# Side-chain swaps in a minibinder against PorC

The target is pyruvate synthase subunit PorC from Spirochaetota, possibly a single domain of it: MIEKTVFYGFGGQGIISLGQIWAYCGMKEGLQVSFFPFYGAEKRGGIARANCIISSTDIASPNITCASSVVVMNQDSLAPAASVCASGGLLMVNSSLVADSEIKAVCDTEKKTSGNIFKIVAIPATEMAAKLGNAKIANMVMLGAAARYTGALILDSVQTILESFFPPSKHAFIPLNVEAIRAGVSLGHL

The starting minibinder has 91 residues: DEDDLFPELFPLFDALDEEFAEQFQFMVFFFKFRKKNKKSIEKIMNAYKKEFEKELLEQMEGYDDEEQEKIMKKFEKLFSKVKKIVMKLAQ

In silico complex, binder last:
């Protein structure tokens, strides 16, 4: 098994943390992992990227030029995300922040220019997070969605990992983050 | 023991930009717990070096050539020290 996942979004959407937690979960599930962040620099329009490889065998490089799955948190990330997604790959899009017409337009462009066709999952992650009590945990909804739709991880250690990742002063927020992850894992046919 | 996983890296991280220090710590952390053979670890360390170099060159876009060369030399020296530490741990 090998899963090459790229996470895209604004730096303020917790993309780097999302990739770190995904990779830590993969390690705790007994898999080999690689993680490489691209912080949201001003010259990149504030777009952050995290490359994560989860594998049952050795990983030779953290580089991802052709991703099996991509998570897209905002509209500005949609075009670069589609460019890195493999044909037949999974494109998981935060539909709270990306209009269906924009998803269609990018998919039509990629099909025309490269012949690439994607499996699209539209997840209203920001709305789901807001209904749980905090729109800022949309990244945790998308973490759960990534597990649901890739099947690469089951996330059975995620609470323990959040306890290590959050400072003690923020441990009161862990139950809400776990709830957001569970909401993403529980997604069915949308 | 977990708190002292990378005591040799502490001075190196103070000499780098904090962003790259975090990336190096995560890289070393993931390889330490996988107990890979020395040849395999060296191969992936070199692959990480290539990706760090590419990222540095992108961040330095617009710098003059002399400034870029100084930063890349500093990175090369520091990554070599990190690689020696990782290879020692992989024994």
């Amino acid at each position: 098994m090998i899963e090459k996942t790229v996470f895209y979004g604004f730096g303020g959407q917790g993309i780097i943390s999302l990739g770190q937690i995904w990779a830590y979960c993969g390690m705790k599930e007994g898999l080999q992992v690689s993680f490489f962040p691209f912080y949201g620099a001003e010259k990149r329009g504030g777009i952050a990227r995290a490359n994560c490889i989860i594998s049952s065998t050795d990983i030779a490089s953290p580089n991802i030029t052709c991703a099996s799955s991509v998570v897209v948190m905002n509209q500005d990330s949609l075009a670069p995300a589609a460019s890195v997604c493999a044909s037949g790959g999974l494109l998981m899009v935060n539909s709270s922040l990306v209009a269906d017409s924009e998803i269609k337009a990018v998919c039509d462009t990629e099909k025309k220019t490269s012949g690439n066709i994607f499996k699209i999952v539209a997840i209203p992650a920001t709305e789901m997070a807001a209904k749980l009590g905090n729109a800022k945990i949309a990244n945790m909804v998308m973490l759960g969605a990534a597990a649901r739709y890739t099947g690469a991880l089951i996330l059975d250690s995620v609470q323990t990992i959040l306890e290590s990742f959050f400072p003690p002063s923020k441990h009161a927020f862990i139950p809400l983050n776990v709830e957001a992850i569970r909401a993403g894992v529980s997604l069915g046919h949308l | 023991d977990e708190d002292d996983l990378f005591p040799e890296l502490f001075p190196l991280f103070d000499a780098l930009d904090e962003e790259f220090a975090e990336q190096f710590q995560f890289m070393v952390f993931f390889f330490k717990f996988r107990k890979k053979n020395k040849k395999s670890i060296e191969k992936i360390m070199n692959a990480y070096k290539k990706e760090f170099e590419k990222e540095l060159l992108e961040q330095m876009e617009g710098y003059d050539d002399e400034e870029q060369e100084k930063i890349m030399k500093k990175f090369e020296k520091l990554f070599s020290k990190v690689k020696k530490i990782v290879m020692k741990l992989a024994q």

The target site includes a helical patch (Gln20, Ala23, Tyr24, Met27), a strand from Gln32 to Phe38 leading into loop residue Tyr39, and a loop from Asp58 to Asn63. The binder meets it with helices 2 and 3.

All structures and binding effects here are computed rather than measured. Each mutant is made from, and compared with, the best design so far, called the working design. Residues belong to the binder unless marked as the target's.

## S40V

For binding to the target, is S40V an upgrade or a downgrade?

Prediction: A downgrade. Ser40 in helix 3 only grazes target Asp58, yet with valine the binder cannot be placed reliably. A small hydroxyl may suit that acidic neighbor better than a branched hydrocarbon. Ser40 stays.

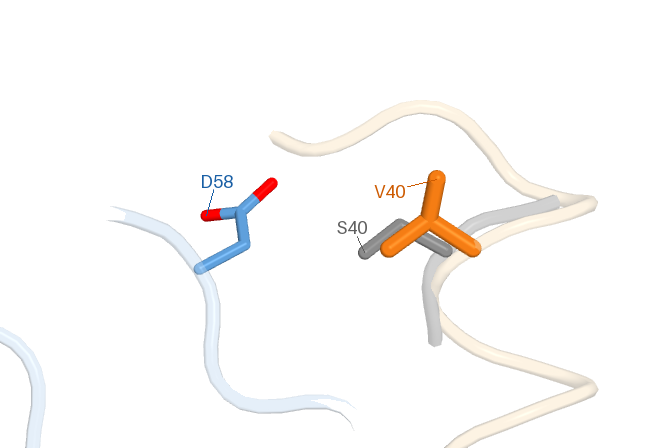
S40V beside target Asp58, with the old side chain gray, the new one orange and target residues blue. Throughout, dashed lines are the polar contacts of just the one model drawn; the description keeps to bonds found in a majority of the models.

## F29Y and E55T

Up, down, or flat: binding after F29Y and E55T?

Prediction: Far down. Phe29 in helix 2 rests against target Tyr24 and Met27, while Glu55 in helix 3 forms a salt bridge with target Arg44. The mutant has no dependable bound structure, so contacts cannot show which swap hurts. Neither is kept.

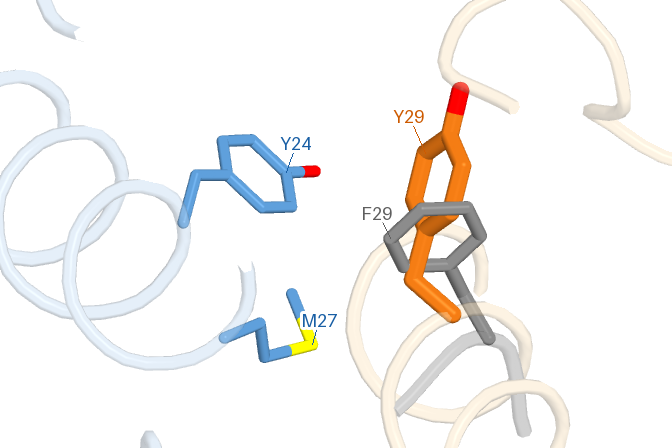
F29Y with target Tyr24 and Met27.

## R34Q and K43R

What would you expect if the binder carried R34Q and K43R?

Prediction: Expect stronger binding, probably. Loop residue Arg34 only skims target Gln32 and Val33, whereas Gln34 lies against target Met27 and hydrogen-bonds to the backbone of target Val33. Position 43 in helix 3 brushes target Ala60 either way, and Phe26 loses target Tyr24. The shorter, neutral glutamine plausibly fits the strand better, though its effect is not isolated. Both swaps enter the working design.

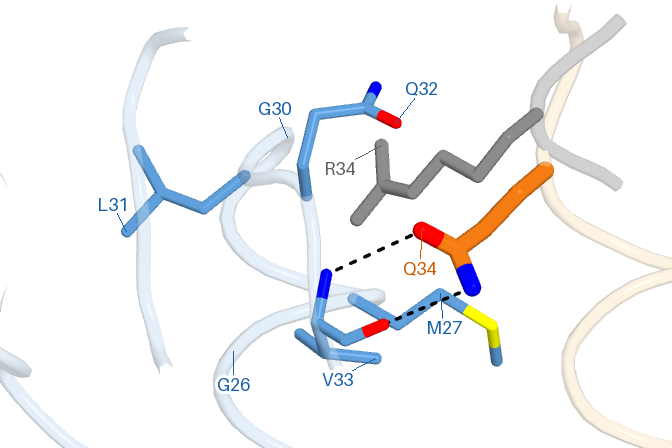
R34Q near target Met27, Gln32 and Val33.

## Q23M and K36A

Is the mutant with Q23M and K36A an upgrade or a downgrade?

Prediction: Neither; a sideways move. Gln23 in helix 2 contacts target Pro37 and Tyr39 and hydrogen-bonds to the proline's backbone; methionine merely grazes the tyrosine. In the loop, alanine gives up Lys36's hydrogen bond to target Gln32. The contacts do not explain why these losses cost so little. The working design is unchanged.

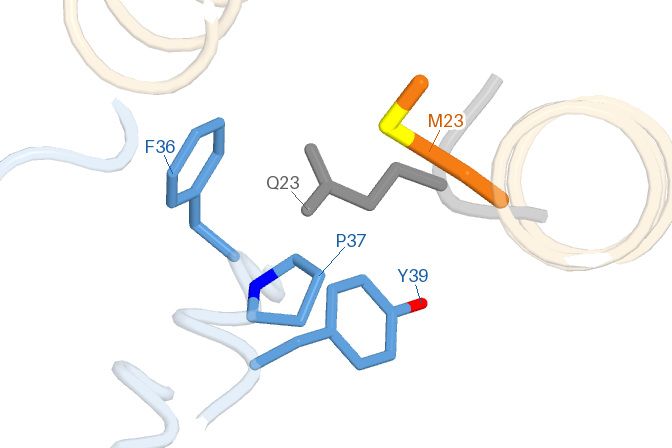
Q23M beside target Phe36, Pro37 and Tyr39.

## Q23H and Y48H

Does binding go up, go down or stay flat after Q23H and Y48H?

Prediction: Down. His23 adds contact with target Phe36 but lacks glutamine's bond to the target Pro37 backbone. In helix 3, His48 preserves tyrosine's bond to the target Phe35 backbone and its contacts with target Phe36 and Pro62, while Ile44 loses target Ile59. The missing bond or the smaller, more polar ring at 48 could be responsible. Both swaps are dropped.

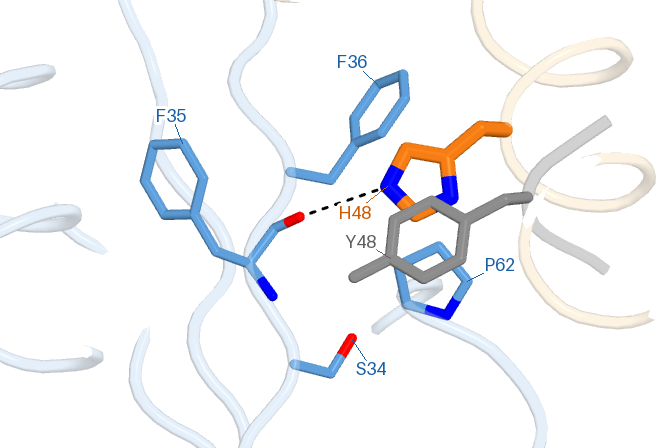
Y48H among target Ser34, Phe35, Phe36 and Pro62.

## E55L

What would you expect from E55L?

Prediction: Expect tighter binding, most likely. Glu55 touches target Phe38 and pairs with target Arg44. Leucine forfeits the salt bridge but nestles against target Phe36 and Phe38, and Glu19 gains a backbone hydrogen bond with target Tyr39. Covering aromatic surface seems worth more here than the charge pair. Leu55 is carried forward.

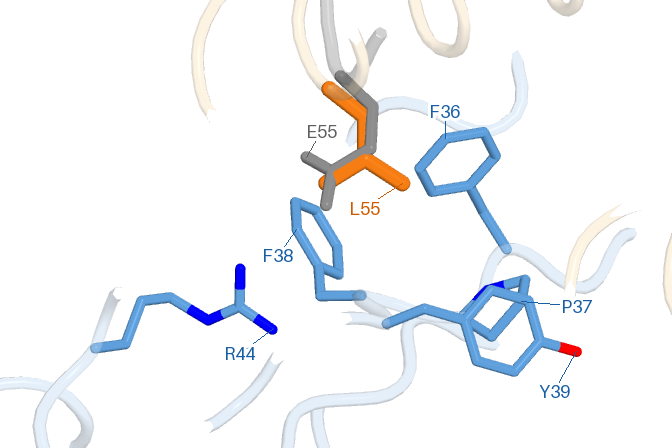
E55L with target Phe36, Phe38 and Arg44.

## F29M

For binding, is F29M an upgrade or a downgrade?

Prediction: An upgrade. Phenylalanine contacts target Tyr24 and Met27, methionine only the tyrosine. Glu19's new backbone bond also disappears, as does Phe30's contact with target Tyr24. These losses do not explain the gain, although a flexible side chain may fit the helical patch more easily than a ring. Met29 joins the working design.

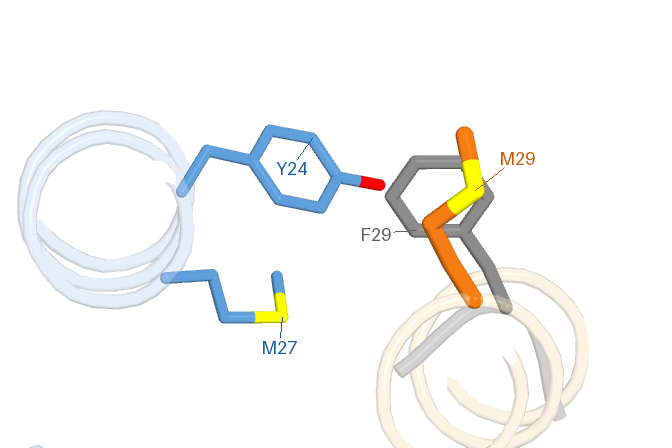
F29M beside target Tyr24 and Met27.

## F20L and Q23R

Up, down, or flat: binding after F20L and Q23R?

Prediction: Sharply down. In helix 2, leucine loses Phe20's contact with target Tyr39. Arg23 touches more of the strand than glutamine, but its backbone partner shifts from target Phe35 to Pro37. Glu22 gains a hydrogen bond to target Tyr39, while Gln59 in helix 3 loses its bond to that residue's backbone. Disturbance around this tyrosine may outweigh the additions. Neither swap is kept.

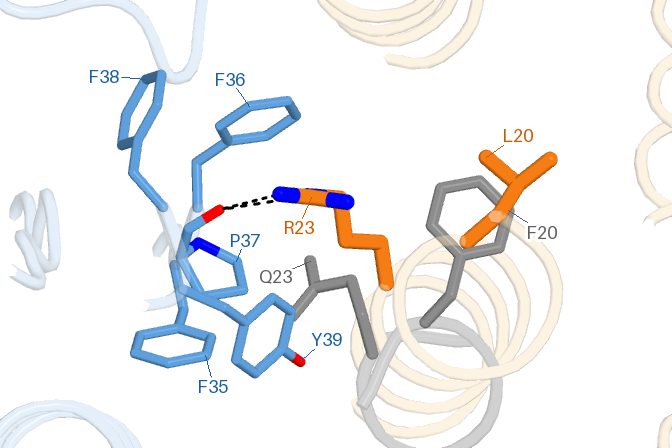
Q23R and F20L along target Phe35 to Tyr39.

## F30L and Q59L

What would you expect if F30L and Q59L were applied together?

Prediction: Expect much weaker binding. Phe30 in helix 2 sits against target Met27 and Val33, and Gln59 bonds to the target Tyr39 backbone, which a leucine side chain cannot do. The mutant finds no reliable placement, and the two effects cannot be separated here. The working design stands.

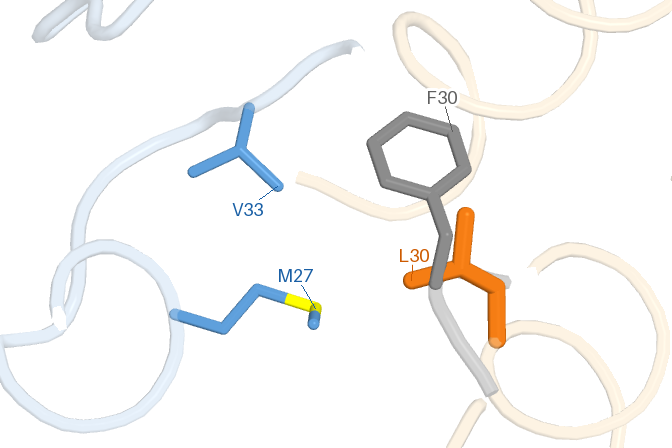
F30L laid onto the earlier design's pose, with target Met27 and Val33.

## E22S and R43V

Do E22S and R43V make an upgrade or a downgrade?

Prediction: A downgrade. Position 22 in helix 2 makes only glancing contact either way. Arg43 leans on target Ala60, which valine hardly reaches. Despite gains elsewhere, Ser40 loses a hydrogen bond to target Asp58, Ile44 leaves target Ile59, and Gln59 trades its backbone bond with target Tyr39 for one with target Lys43. Helix 3 may be seated less well. Both swaps are discarded.

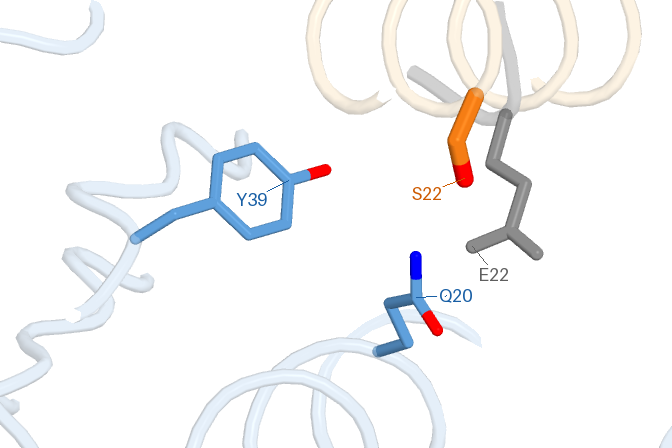
E22S near target Gln20 and Tyr39.

## E19Q and Q59K

Is binding up, down, or flat with E19Q and Q59K?

Prediction: Far down. Position 19 in helix 2 stays against target Tyr39, but Lys59 loses glutamine's bond to that residue's backbone and finds no lasting partner. That loss is the likelier cause, though the swaps are not separated. Neither is retained.

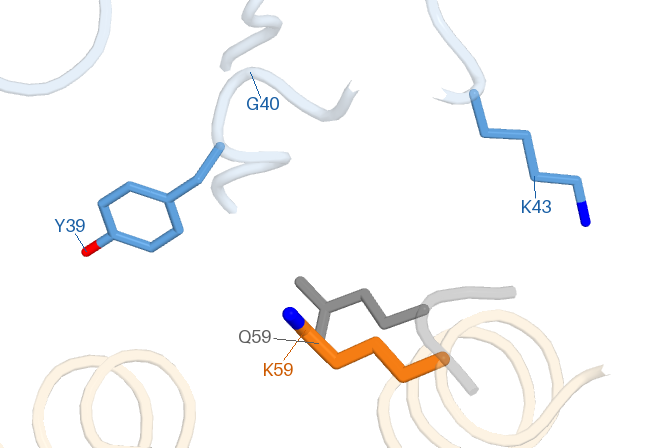
Q59K beside target Tyr39, Gly40 and Lys43.

## E22L and I44K

What would you expect from E22L with I44K?

Prediction: Expect far weaker binding, most likely. Glu22 only brushes target Gln20, whereas Ile44 fits against target Ile59 and Ala60. Placing a charge on that nonpolar patch is plausibly costly, but the mutant's bound structure is too uncertain to confirm it. Both swaps are dropped.

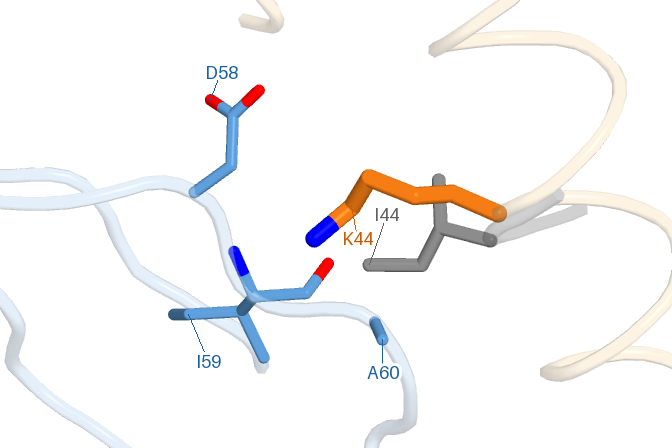
I44K overlaid on the earlier design's pose, with target Asp58, Ile59 and Ala60.

## F20M and M27I

Is the mutant with F20M and M27I an upgrade or a downgrade?

Prediction: An upgrade. Met20 preserves phenylalanine's contact with target Tyr39. The binder's Met27 in helix 2 has no steady partner, but isoleucine reaches target Phe35. Gln23 also gains a hydrogen bond to target Gln20, and Phe30 regains target Tyr24, suggesting a better seated helix. The pair shares the credit and enters the working design.

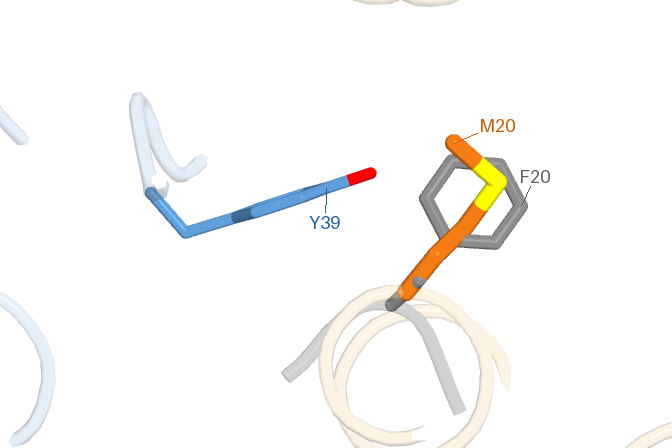
F20M next to target Tyr39.

## D4F and Q59I

Up, down, or flat: binding after D4F and Q59I?

Prediction: Steeply down. Asp4 in helix 1 has no lasting target contact, while Gln59 makes the bond to the target Tyr39 backbone that isoleucine's side chain cannot. No trustworthy complex emerges. Leucine, lysine and isoleucine at 59 all accompany large drops, implicating the loss of glutamine, although each comes with another swap. Neither swap is kept.

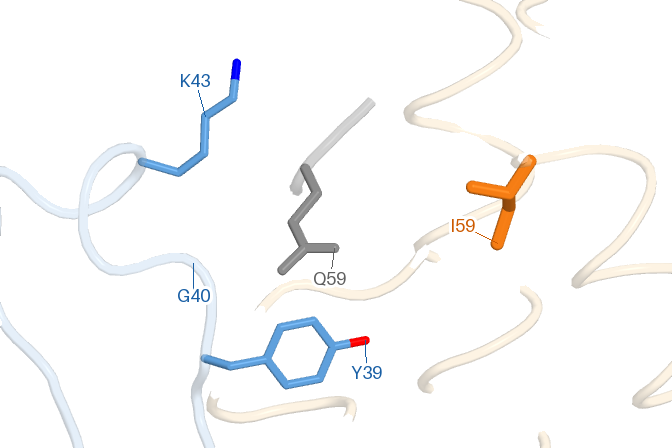
Q59I laid onto the earlier design's pose, with target Tyr39, Gly40 and Lys43.

## F30L and E58H

What would you expect if the binder carried F30L and E58H?

Prediction: Expect stronger binding, probably. Leu30 keeps phenylalanine's contacts with target Ala23, Met27 and Val33 but not Tyr24, and Met29 now reaches target Met27. In helix 3, His58 gives up glutamate's salt bridge with target Arg44 without replacing it. The smaller leucine may let its neighbors settle, though neither swap is isolated. The result also points toward Q59L as the problem in the earlier F30L mutant. Both swaps are kept.

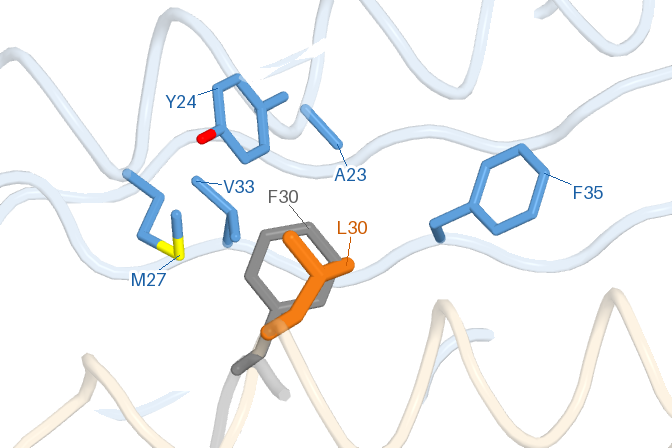
F30L among target Ala23, Tyr24, Met27, Val33 and Phe35.

## The resulting design

The best design overall carries F20M, M27I, F29M, F30L, R34Q, K43R, E55L and E58H. It has a confidently modelled interface and is predicted to bind far better than the start.

Its sequence is: DEDDLFPELFPLFDALDEEMAEQFQFIVMLFKFQKKNKKSIERIMNAYKKEFEKLLLHQMEGYDDEEQEKIMKKFEKLFSKVKKIVMKLAQ

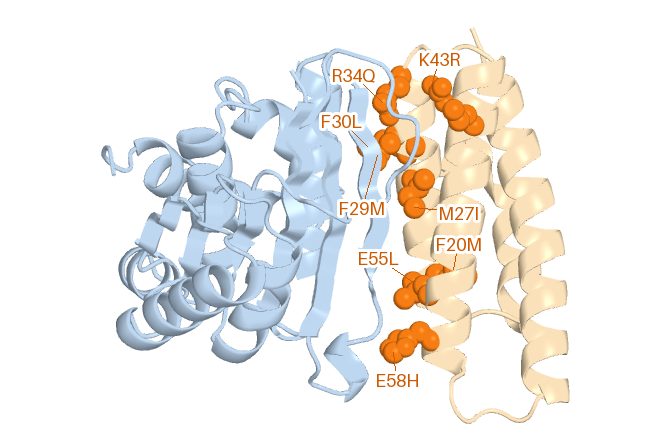
The final complex, with the target pale blue, the binder pale orange and side chains that differ from the start as orange spheres.

## What this target wants

The predictions favor a broad nonpolar face. Phe26, Met29, Leu30 and Phe33 cover the target's helical patch, with no ring needed at 29 or 30. Tyr48, Phe52 and Leu55 gather around target Phe36, Met20 meets target Tyr39, and Ile44 covers target Ile59 and Ala60.

They also favor neutral side chains that hydrogen-bond to the backbone: Gln34 to target Val33, Tyr48 to target Phe35 and especially Gln59 to target Tyr39. Near target Asp58, small polar Ser40 and basic Lys36 and Arg43 supply complementary chemistry, whereas salt bridges to target Arg44 appear dispensable.

The predictions argue against valine at 40. On the less direct evidence of paired swaps, they also discourage replacing Gln59, putting a charge at 44, or placing histidine or arginine at 23.